Designing a nanobody against the RGS domain of RGS16

A phenylalanine sits in a loop flanked by glutamates, an oily ring amid negative charge, on the RGS domain of human Regulator of G-protein signaling 16. This patch and its neighbors form the site for a nanobody binder. All structures and binding changes here are computed, not measured, and reflect how a prediction model judges each variant's interface.

The target sequence is: SFDLLLSSKNGVAAFHAFLKTEFSEENLEFWLACEEFKKIRSATKLASRAHQIFEEFICSEAPKEVNIDHETHELTRMNLQTATATCFDAAQGKTRTLMEKDSYPRFLKSPAYRDLA

The starting nanobody is: QVQLVETGGGLVQPGGSLRLSCTASGFTFSKSRMNWVRQAPGKGLEWLSGIRSDGSSTYYADSVKGRFTISRDNAKNTLYLQMNSLQPDDTAVYFCAKGGSKPDSAALIRKYIRYWGQGTQVTVSS

Folding the sequences together gives this model.
């Protein structure tokens, strides 16, 4: 399942390599960054990291802009006003769903998946 | 306000070549991924090619690989698509698109690619 893939270090590495061949690895990188973001305990570090993630993946000039709709963009921008551990949850969920419904089926048919198995 | 303006379309005979340009404004072009997308008559959107901000990493759909070349000039805020060996099936409106990862279907392209030009018509007449 997709959940099992994301919980495996080797699975994530194979999926990341596959997404690179499809010009879409930014969605997985964002998802992973959000997972590590949730582990931050310091309010100061959490606020700083939230800004970094937004600038890298979300804002209109992001070098690694992920696929999320306008409403989720705006919700995430508003959440940064008082950044909490959950400020990216909506965006993270949207990118996970996109990968599960779009990229993951193709990955299962790819040489990268066969080599993993 | 992101603006993308495509030029360079037109009528060409089969086997011919065209070079499309897309002039960008309203954002930091040199930090943005850029894409070319087309829509043939009566068909859905097809994602053709993408290029990362520094020009070093590119992607091509199988339908155009080897015939089309994406490039960018960050000093001029301009994205290019060199199209060679054009065939009637390449007839379409070609759009410049800003950002986003490659979505694989027309519905996902429409949903997640938020910034588009108005497009330029390419017609390959046999």
């Amino acid at each position: 399942s997709f959940d099992l893939l994301l919980s495996s270090k080797n699975g994530v590495a194979a999926f990341h390599a596959f997404l690179k061949t499809e010009f879409s690895e930014e969605n997985l990188e964002f998802w992973l960054a959000c997972e590590e973001f949730k582990k931050i305990r310091s309010a100061t570090k959490l606020a700083s990291r939230a800004h970094q993630i937004f600038e890298e993946f979300i804002c209109s000039e992001a070098p690694k802009e992920v696929n999320i709709d306008h409403e989720t963009h705006e919700l995430t921008r508003m959440n940064l006003q008082t950044a909490t551990a959950t400020c990216f949850d909506a965006a993270q969920g949207k990118t996970r769903t996109l990968m599960e419904k779009d990229s993951y089926p193709r990955f299962l048919k790819s040489p990268a998946y066969r080599d993993l198995a | 306000q992101v603006q993308l303006v495509e030029t360079g379309g037109g009528l060409v005979q089969p086997g011919g070549s065209l070079r499309l340009s897309c002039t960008a404004s309203g954002f930091t072009f040199s930090k943005s991924r850029m894409n070319w997308v087309r829509q043939a008559p009566g068909k859905g959107l097809e994602w053709l090619s993408g290029i990362r901000s520094d020009g070093s990493s590119t992607y091509y759909a199988d339908s155009v690989k080897g015939r089309f070349t994406i490039s960018r000039d960050n000093a001029k805020n301009t994205l290019y698509l060199q199209m060679n060996s054009l065939q009637p099936d390449d007839t379409a409106v070609y759009f410049c698109a800003k950002g986003g990862s490659k979505p694989d279907s027309a519905a996902l392209i429409r949903k997640y690619i938020r910034y588009w030009g108005q497009g330029t018509q390419v017609t390959v007449s046999s």

Residues are numbered sequentially along each chain, without an antibody scheme. At the start, binder Arg33, Trp47, Arg52 and Tyr59 surround the phenylalanine, target Phe23, and both arginines form salt bridges with target Glu26. Each candidate is built from and compared with the reference, the best design so far.

The first candidate puts glycine in place of Ser101 and tyrosine in place of Asp104, in the binder's CDR3 loop, and is predicted to strengthen binding. Gly101 loses contact with target Ser24 but keeps a backbone hydrogen bond to target Asn67. Tyr104 still rests against target Arg106, giving up a salt bridge but removing a negative charge beside target Asp102. Relief of that repulsion may help, though neither mutation is tested alone. Both enter the reference.

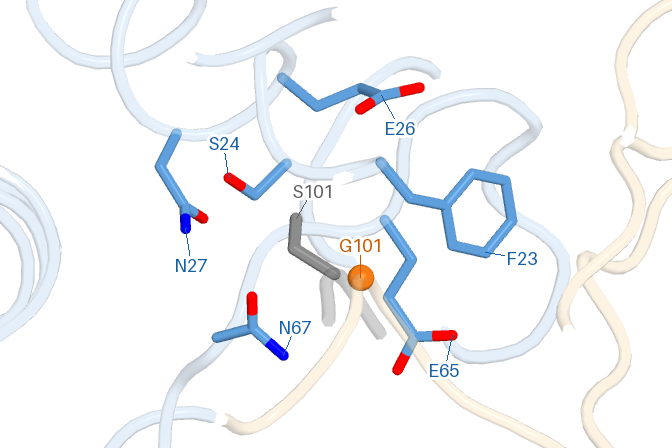
Glycine in place of binder Ser101, near target Ser24 and Asn67, with the old side chain gray, the new one orange and target residues blue. Each close-up shows one of several predicted models, with close polar atoms joined by dashes; only those that persist from model to model count as bonds in the text.

Aspartate in place of Arg114, in CDR3, is predicted to weaken binding. The arginine lies against target His70 and His73, whereas aspartate hardly reaches them, probably because it is too short. The reference keeps Arg114.

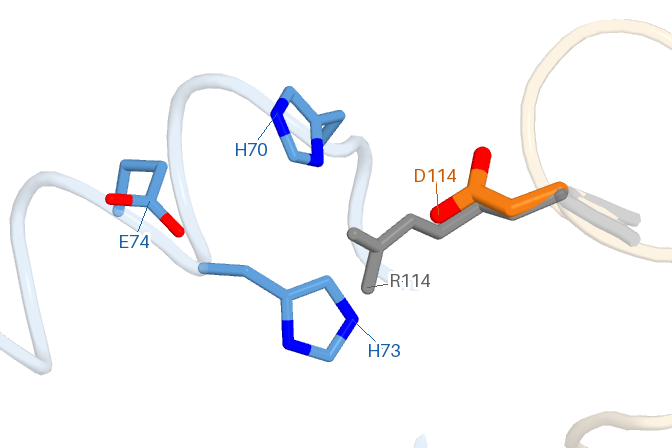
Aspartate in place of binder Arg114, near target His70, His73 and Glu74.

The next candidate combines glycine in place of Ser53 in CDR2 with threonine in place of Tyr104 and phenylalanine in place of Ile113 in CDR3. Predicted binding weakens. Thr104 touches target Arg106 and hydrogen-bonds to target Asp102, but Gly53 and Phe113 find no lasting partner, and binder Trp47 leaves target Phe23. No single cause can be assigned, and all three mutations are dropped.

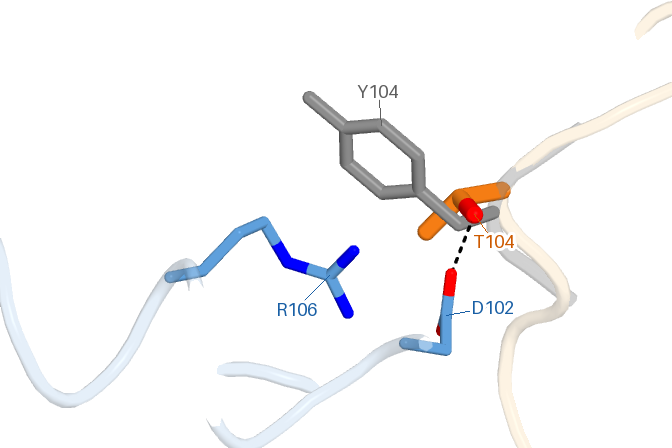
Threonine in place of binder Tyr104, near target Asp102 and Arg106.

Threonines in place of Ser56 and Ser57, in CDR2, leave predicted binding about the same. Neither position steadily touches the target before or after, so the added methyl groups presumably have nothing to bury against. The reference is unchanged.

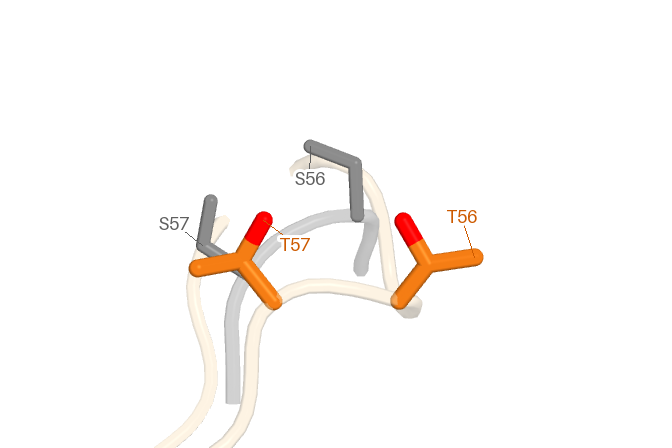
Threonines in place of binder Ser56 and Ser57, with no target residue close enough to draw.

With valine in place of Lys31 and tyrosine in place of Arg33, in CDR1, binding is predicted to weaken sharply. Val31 preserves contact with target Glu61. Tyr33 still meets target Phe23, but trades the salt bridge to target Glu26 for a hydrogen bond and loses arginine's bonds to the target backbone at Phe23 and Glu65. That loss is a plausible cause, although the pair cannot be separated. Neither mutation is kept.

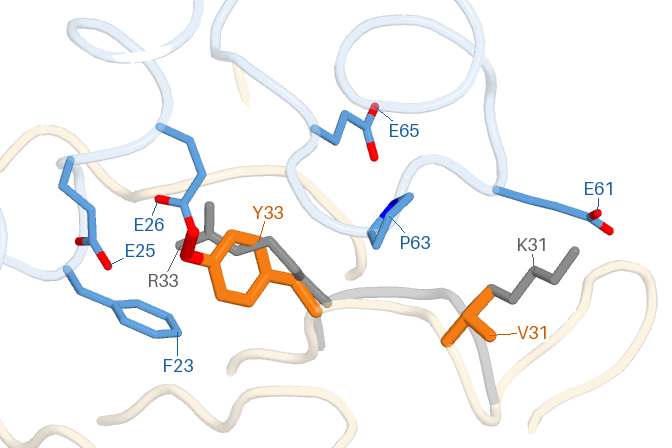
Tyrosine in place of binder Arg33 and valine in place of Lys31, near target Phe23, Glu26, Glu61 and Glu65.

Isoleucine in place of Tyr59, in CDR2, makes little difference to predicted binding. It stays against target Phe23 while shifting from target Thr21 to Glu22. Nearby, binder Arg52 loses its salt bridge to target Glu26 as binder Arg33 gains one to target Glu25, so gains and losses may cancel. Tyr59 stays.

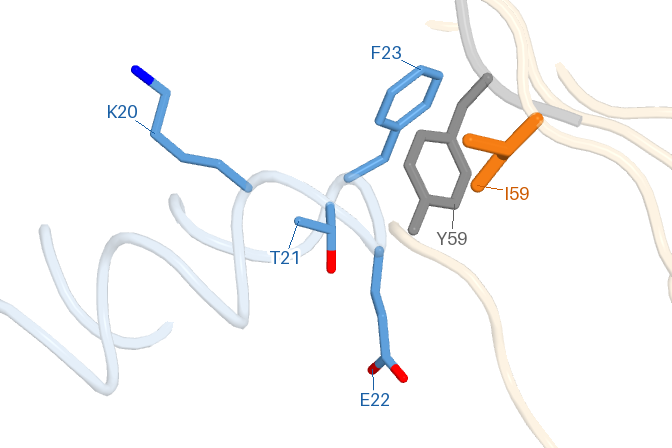
Isoleucine in place of binder Tyr59, near target Thr21, Glu22 and Phe23.

Leucine in place of Tyr112, in CDR3, is predicted to weaken binding. Both side chains touch target Asn67, Ile68, Asp69 and Leu98, so those contacts do not explain the result. Indirect effects may matter: binder Lys111 approaches the like charge of target Lys94, and binder Trp47 parts from target Phe23. The tyrosine is retained.

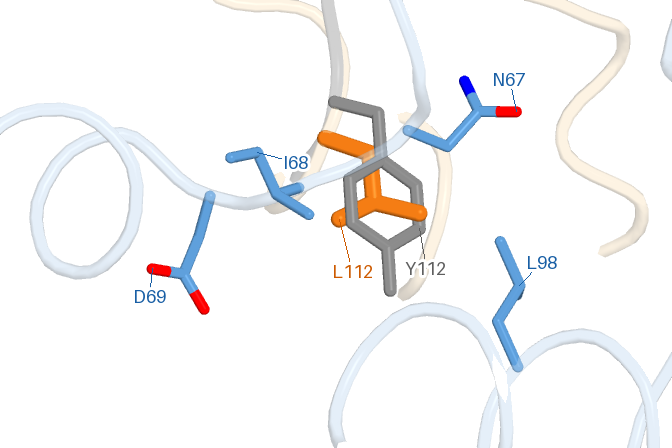
Leucine in place of binder Tyr112, near target Asn67, Ile68, Asp69 and Leu98.

With histidine in place of Tyr59, predicted binding is essentially level. The smaller ring still leans on target Phe23 and hydrogen-bonds to the backbone of target Thr21. This position appears to accept different side chains that maintain the phenylalanine contact. The reference stands.

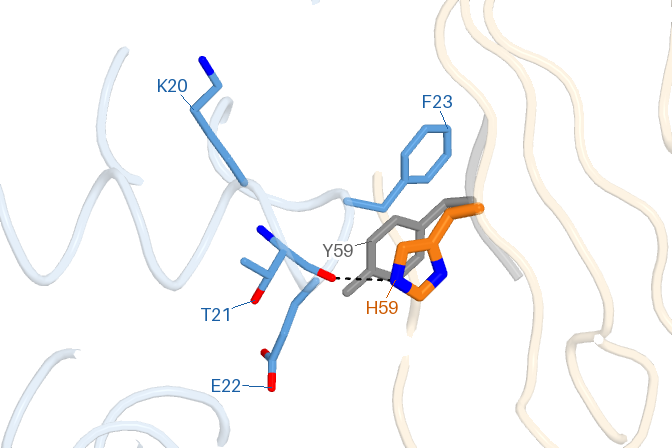
Histidine in place of binder Tyr59, near target Thr21 and Phe23.

Another candidate carries lysine in place of Arg52 in CDR2, with glutamate in place of Gly100 and glutamine in place of Arg114 in CDR3. It is predicted to weaken binding greatly. The nanobody can no longer be placed reliably, so its new contacts are unknown. In the reference, Arg52 pairs with target Glu25 and Glu26, Gly100 lies near target Glu65, and Arg114 meets the target histidines. Disturbed salt bridges or an acid beside an acid could contribute. The candidate is set aside.

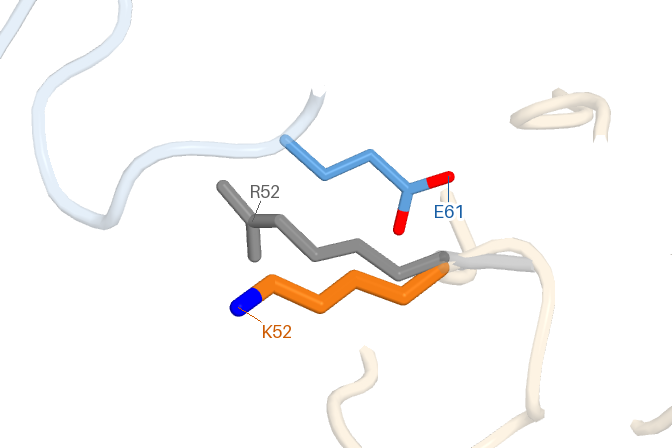
Lysine in place of binder Arg52, with the old binder laid onto the new pose and target Glu61 drawn.

Threonine in place of Ser56 in CDR2 is next combined with arginine in place of Lys102 and isoleucine in place of Pro103 in CDR3. Together they are predicted to strengthen binding greatly. Where proline had no stable partner, Ile103 settles against target Asn67 and Leu98. Arg102 keeps the backbone hydrogen bond with target Phe23 and now also packs against that residue, while Thr56 remains out of contact. Added nonpolar packing by CDR3 is a likely explanation, but the credit belongs to the set, and all three join the reference.

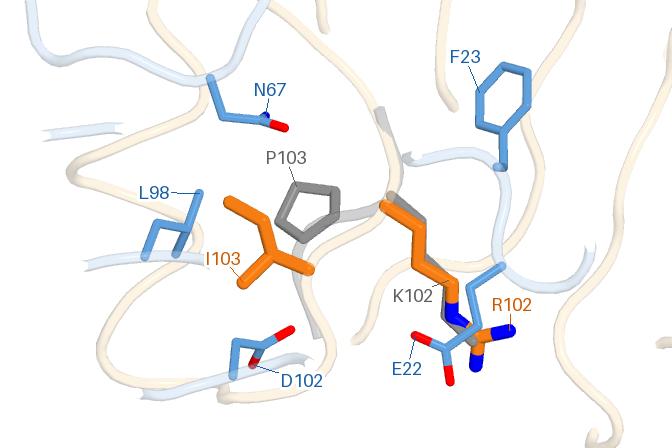
Arginine in place of binder Lys102 and isoleucine in place of Pro103, near target Phe23, Asn67 and Leu98.

Histidine in place of Ser32, in CDR1, is predicted to strengthen binding slightly. The hydrogen bond to the target backbone moves from Ser60 to Ala62, and the histidine lies against target Glu61 and Ala62. Its ring seems to fit this loop a little better, and His32 is carried forward.

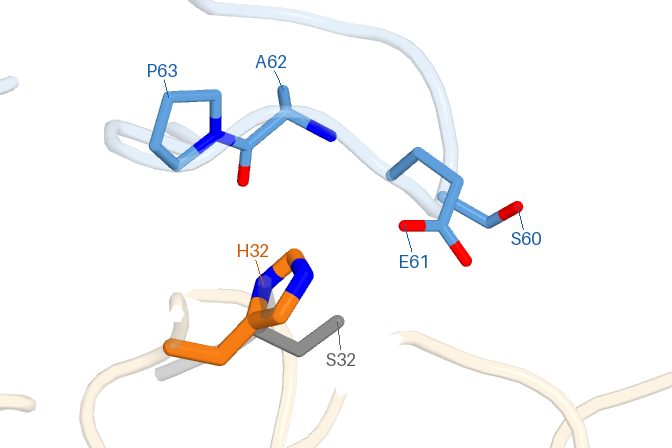
Histidine in place of binder Ser32, near target Ser60, Glu61 and Ala62.

A candidate with leucine in place of Asn35 in CDR1 and phenylalanine in place of Tyr112 in CDR3 has much weaker predicted binding. Leu35 gains packing against target Phe23, but binder Arg102 loses it. Phe112, lacking the hydroxyl, no longer touches target Leu98, and its backbone hydrogen bond to target Asn67 disappears. Either mutation could be responsible, and both are discarded.

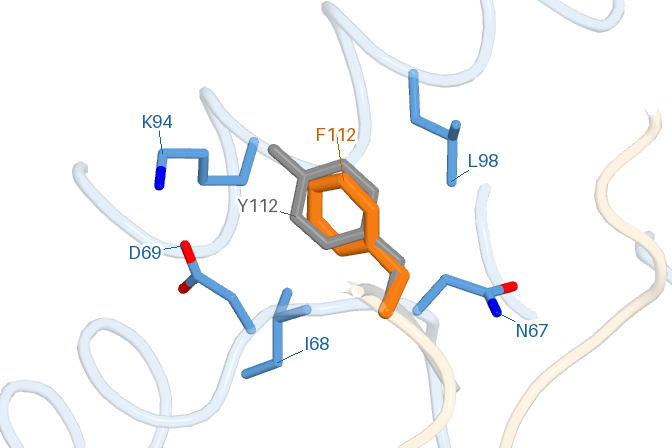
Phenylalanine in place of binder Tyr112, near target Asn67, Ile68, Asp69 and Leu98.

Serine in place of His32, together with arginine in place of Tyr104, is predicted to weaken binding. The serine undoes the histidine's contacts with target Glu61 and Ala62. Arg104 loses the hydrogen bond and packing that tyrosine now makes with target Glu22, and brings a positive charge beside target Arg106, where repulsion probably adds to the cost. The reference keeps His32 and Tyr104.

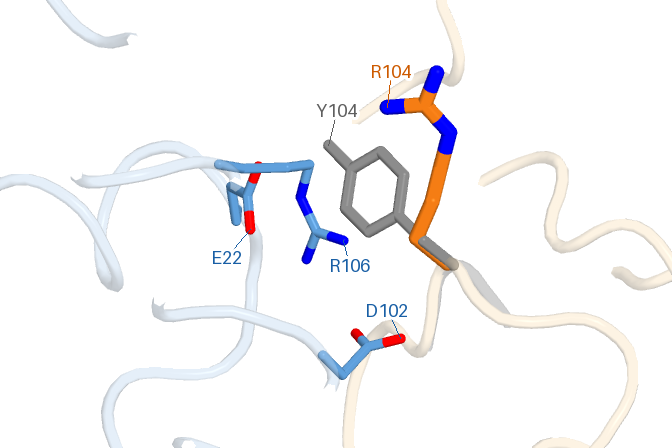
Arginine in place of binder Tyr104, near target Glu22, Asp102 and Arg106.

With tyrosine in place of His32 and serine in place of CDR3's Leu108, predicted binding falls steeply. Tyr32 bonds to the target backbone at Ser60 and Glu61 instead of Ala62, while binder Thr28 loses its hydrogen bonds to target Glu61 and binder Tyr112 its bond to target Asn67. Position 108 only grazes target Leu98 either way. The larger ring may displace its neighbors, or leucine may have supported CDR3. Neither mutation is adopted.

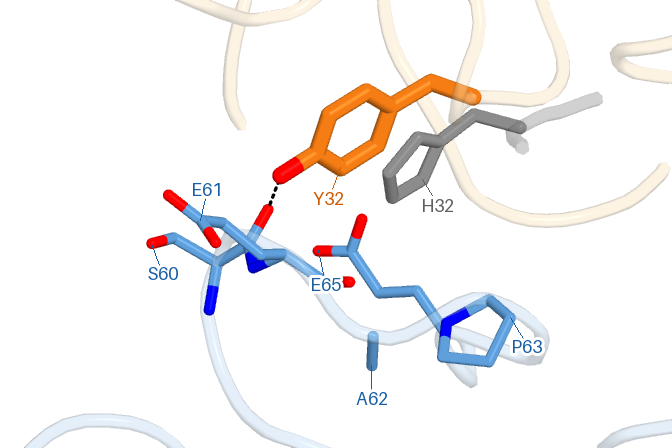
Tyrosine in place of binder His32, near target Ser60, Glu61, Ala62 and Glu65.

Tyrosine in place of His32 is also tried with methionine in place of Asn35 and tyrosine in place of Arg114, a combination predicted to weaken binding severely. Tyr32 spreads over target Glu61 to Pro63, Met35 reaches target Phe23, and Tyr114 bonds to target His70 instead of His73. Binder Thr28 and Tyr112 again lose their hydrogen bonds, which casts suspicion on the shared Tyr32 without isolating it. The reference stays as it is.

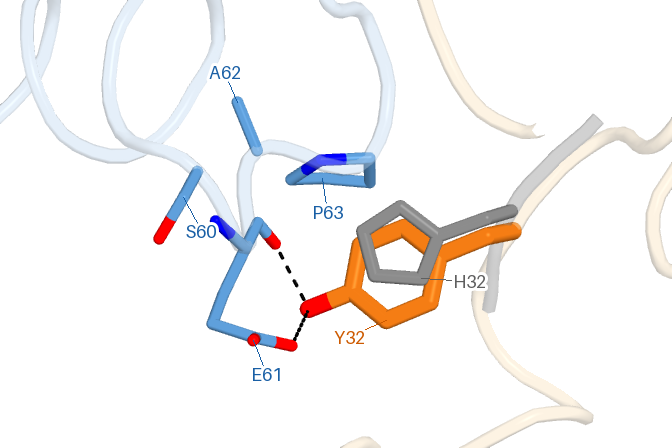
Tyrosine in place of binder His32, near target Glu61, Ala62 and Pro63.

The best design overall carries His32, Thr56, Gly101, Arg102, Ile103 and Tyr104. It is predicted to bind far more strongly than the starting nanobody, and its interface is modelled with confidence.

Its sequence is: QVQLVETGGGLVQPGGSLRLSCTASGFTFSKHRMNWVRQAPGKGLEWLSGIRSDGTSTYYADSVKGRFTISRDNAKNTLYLQMNSLQPDDTAVYFCAKGGGRIYSAALIRKYIRYWGQGTQVTVSS

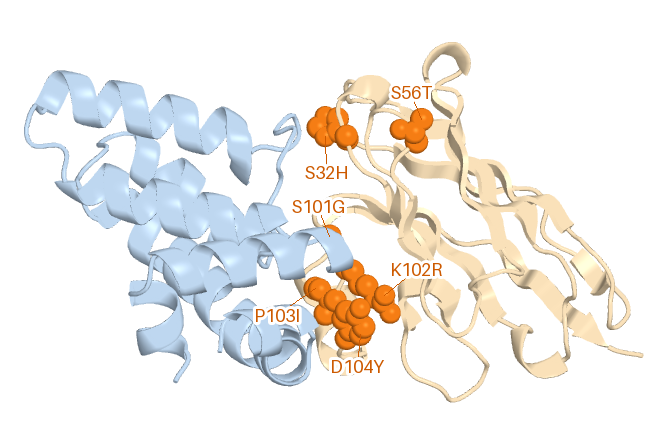
The final complex, with the target pale blue, the binder pale orange and side chains that differ from the start as orange spheres.

The predictions favor a binder that encloses target Phe23 and answers the adjacent glutamates with positive charge: binder Arg33 and Arg52 do both, while Trp47, Tyr59 and Arg102 add packing. In CDR3, the favored design offers hydrophobic Ile103 and aromatic Tyr112 to target Asn67 and Leu98, uncharged Tyr104 to the mixed charges of target Glu22, Asp102 and Arg106, and long Arg114 to target His73. Histidine at binder position 32 adds a little, while positions 56, 57 and 59 tolerate the mutations tried. The predictions disfavor aspartate at binder position 114 and leucine at 112. Less certainly, because the mutations come in groups, they also disfavor replacing Arg33 or Arg52, charge at 100 or 104, tyrosine at 32, phenylalanine at 112 and larger nonpolar side chains at 35.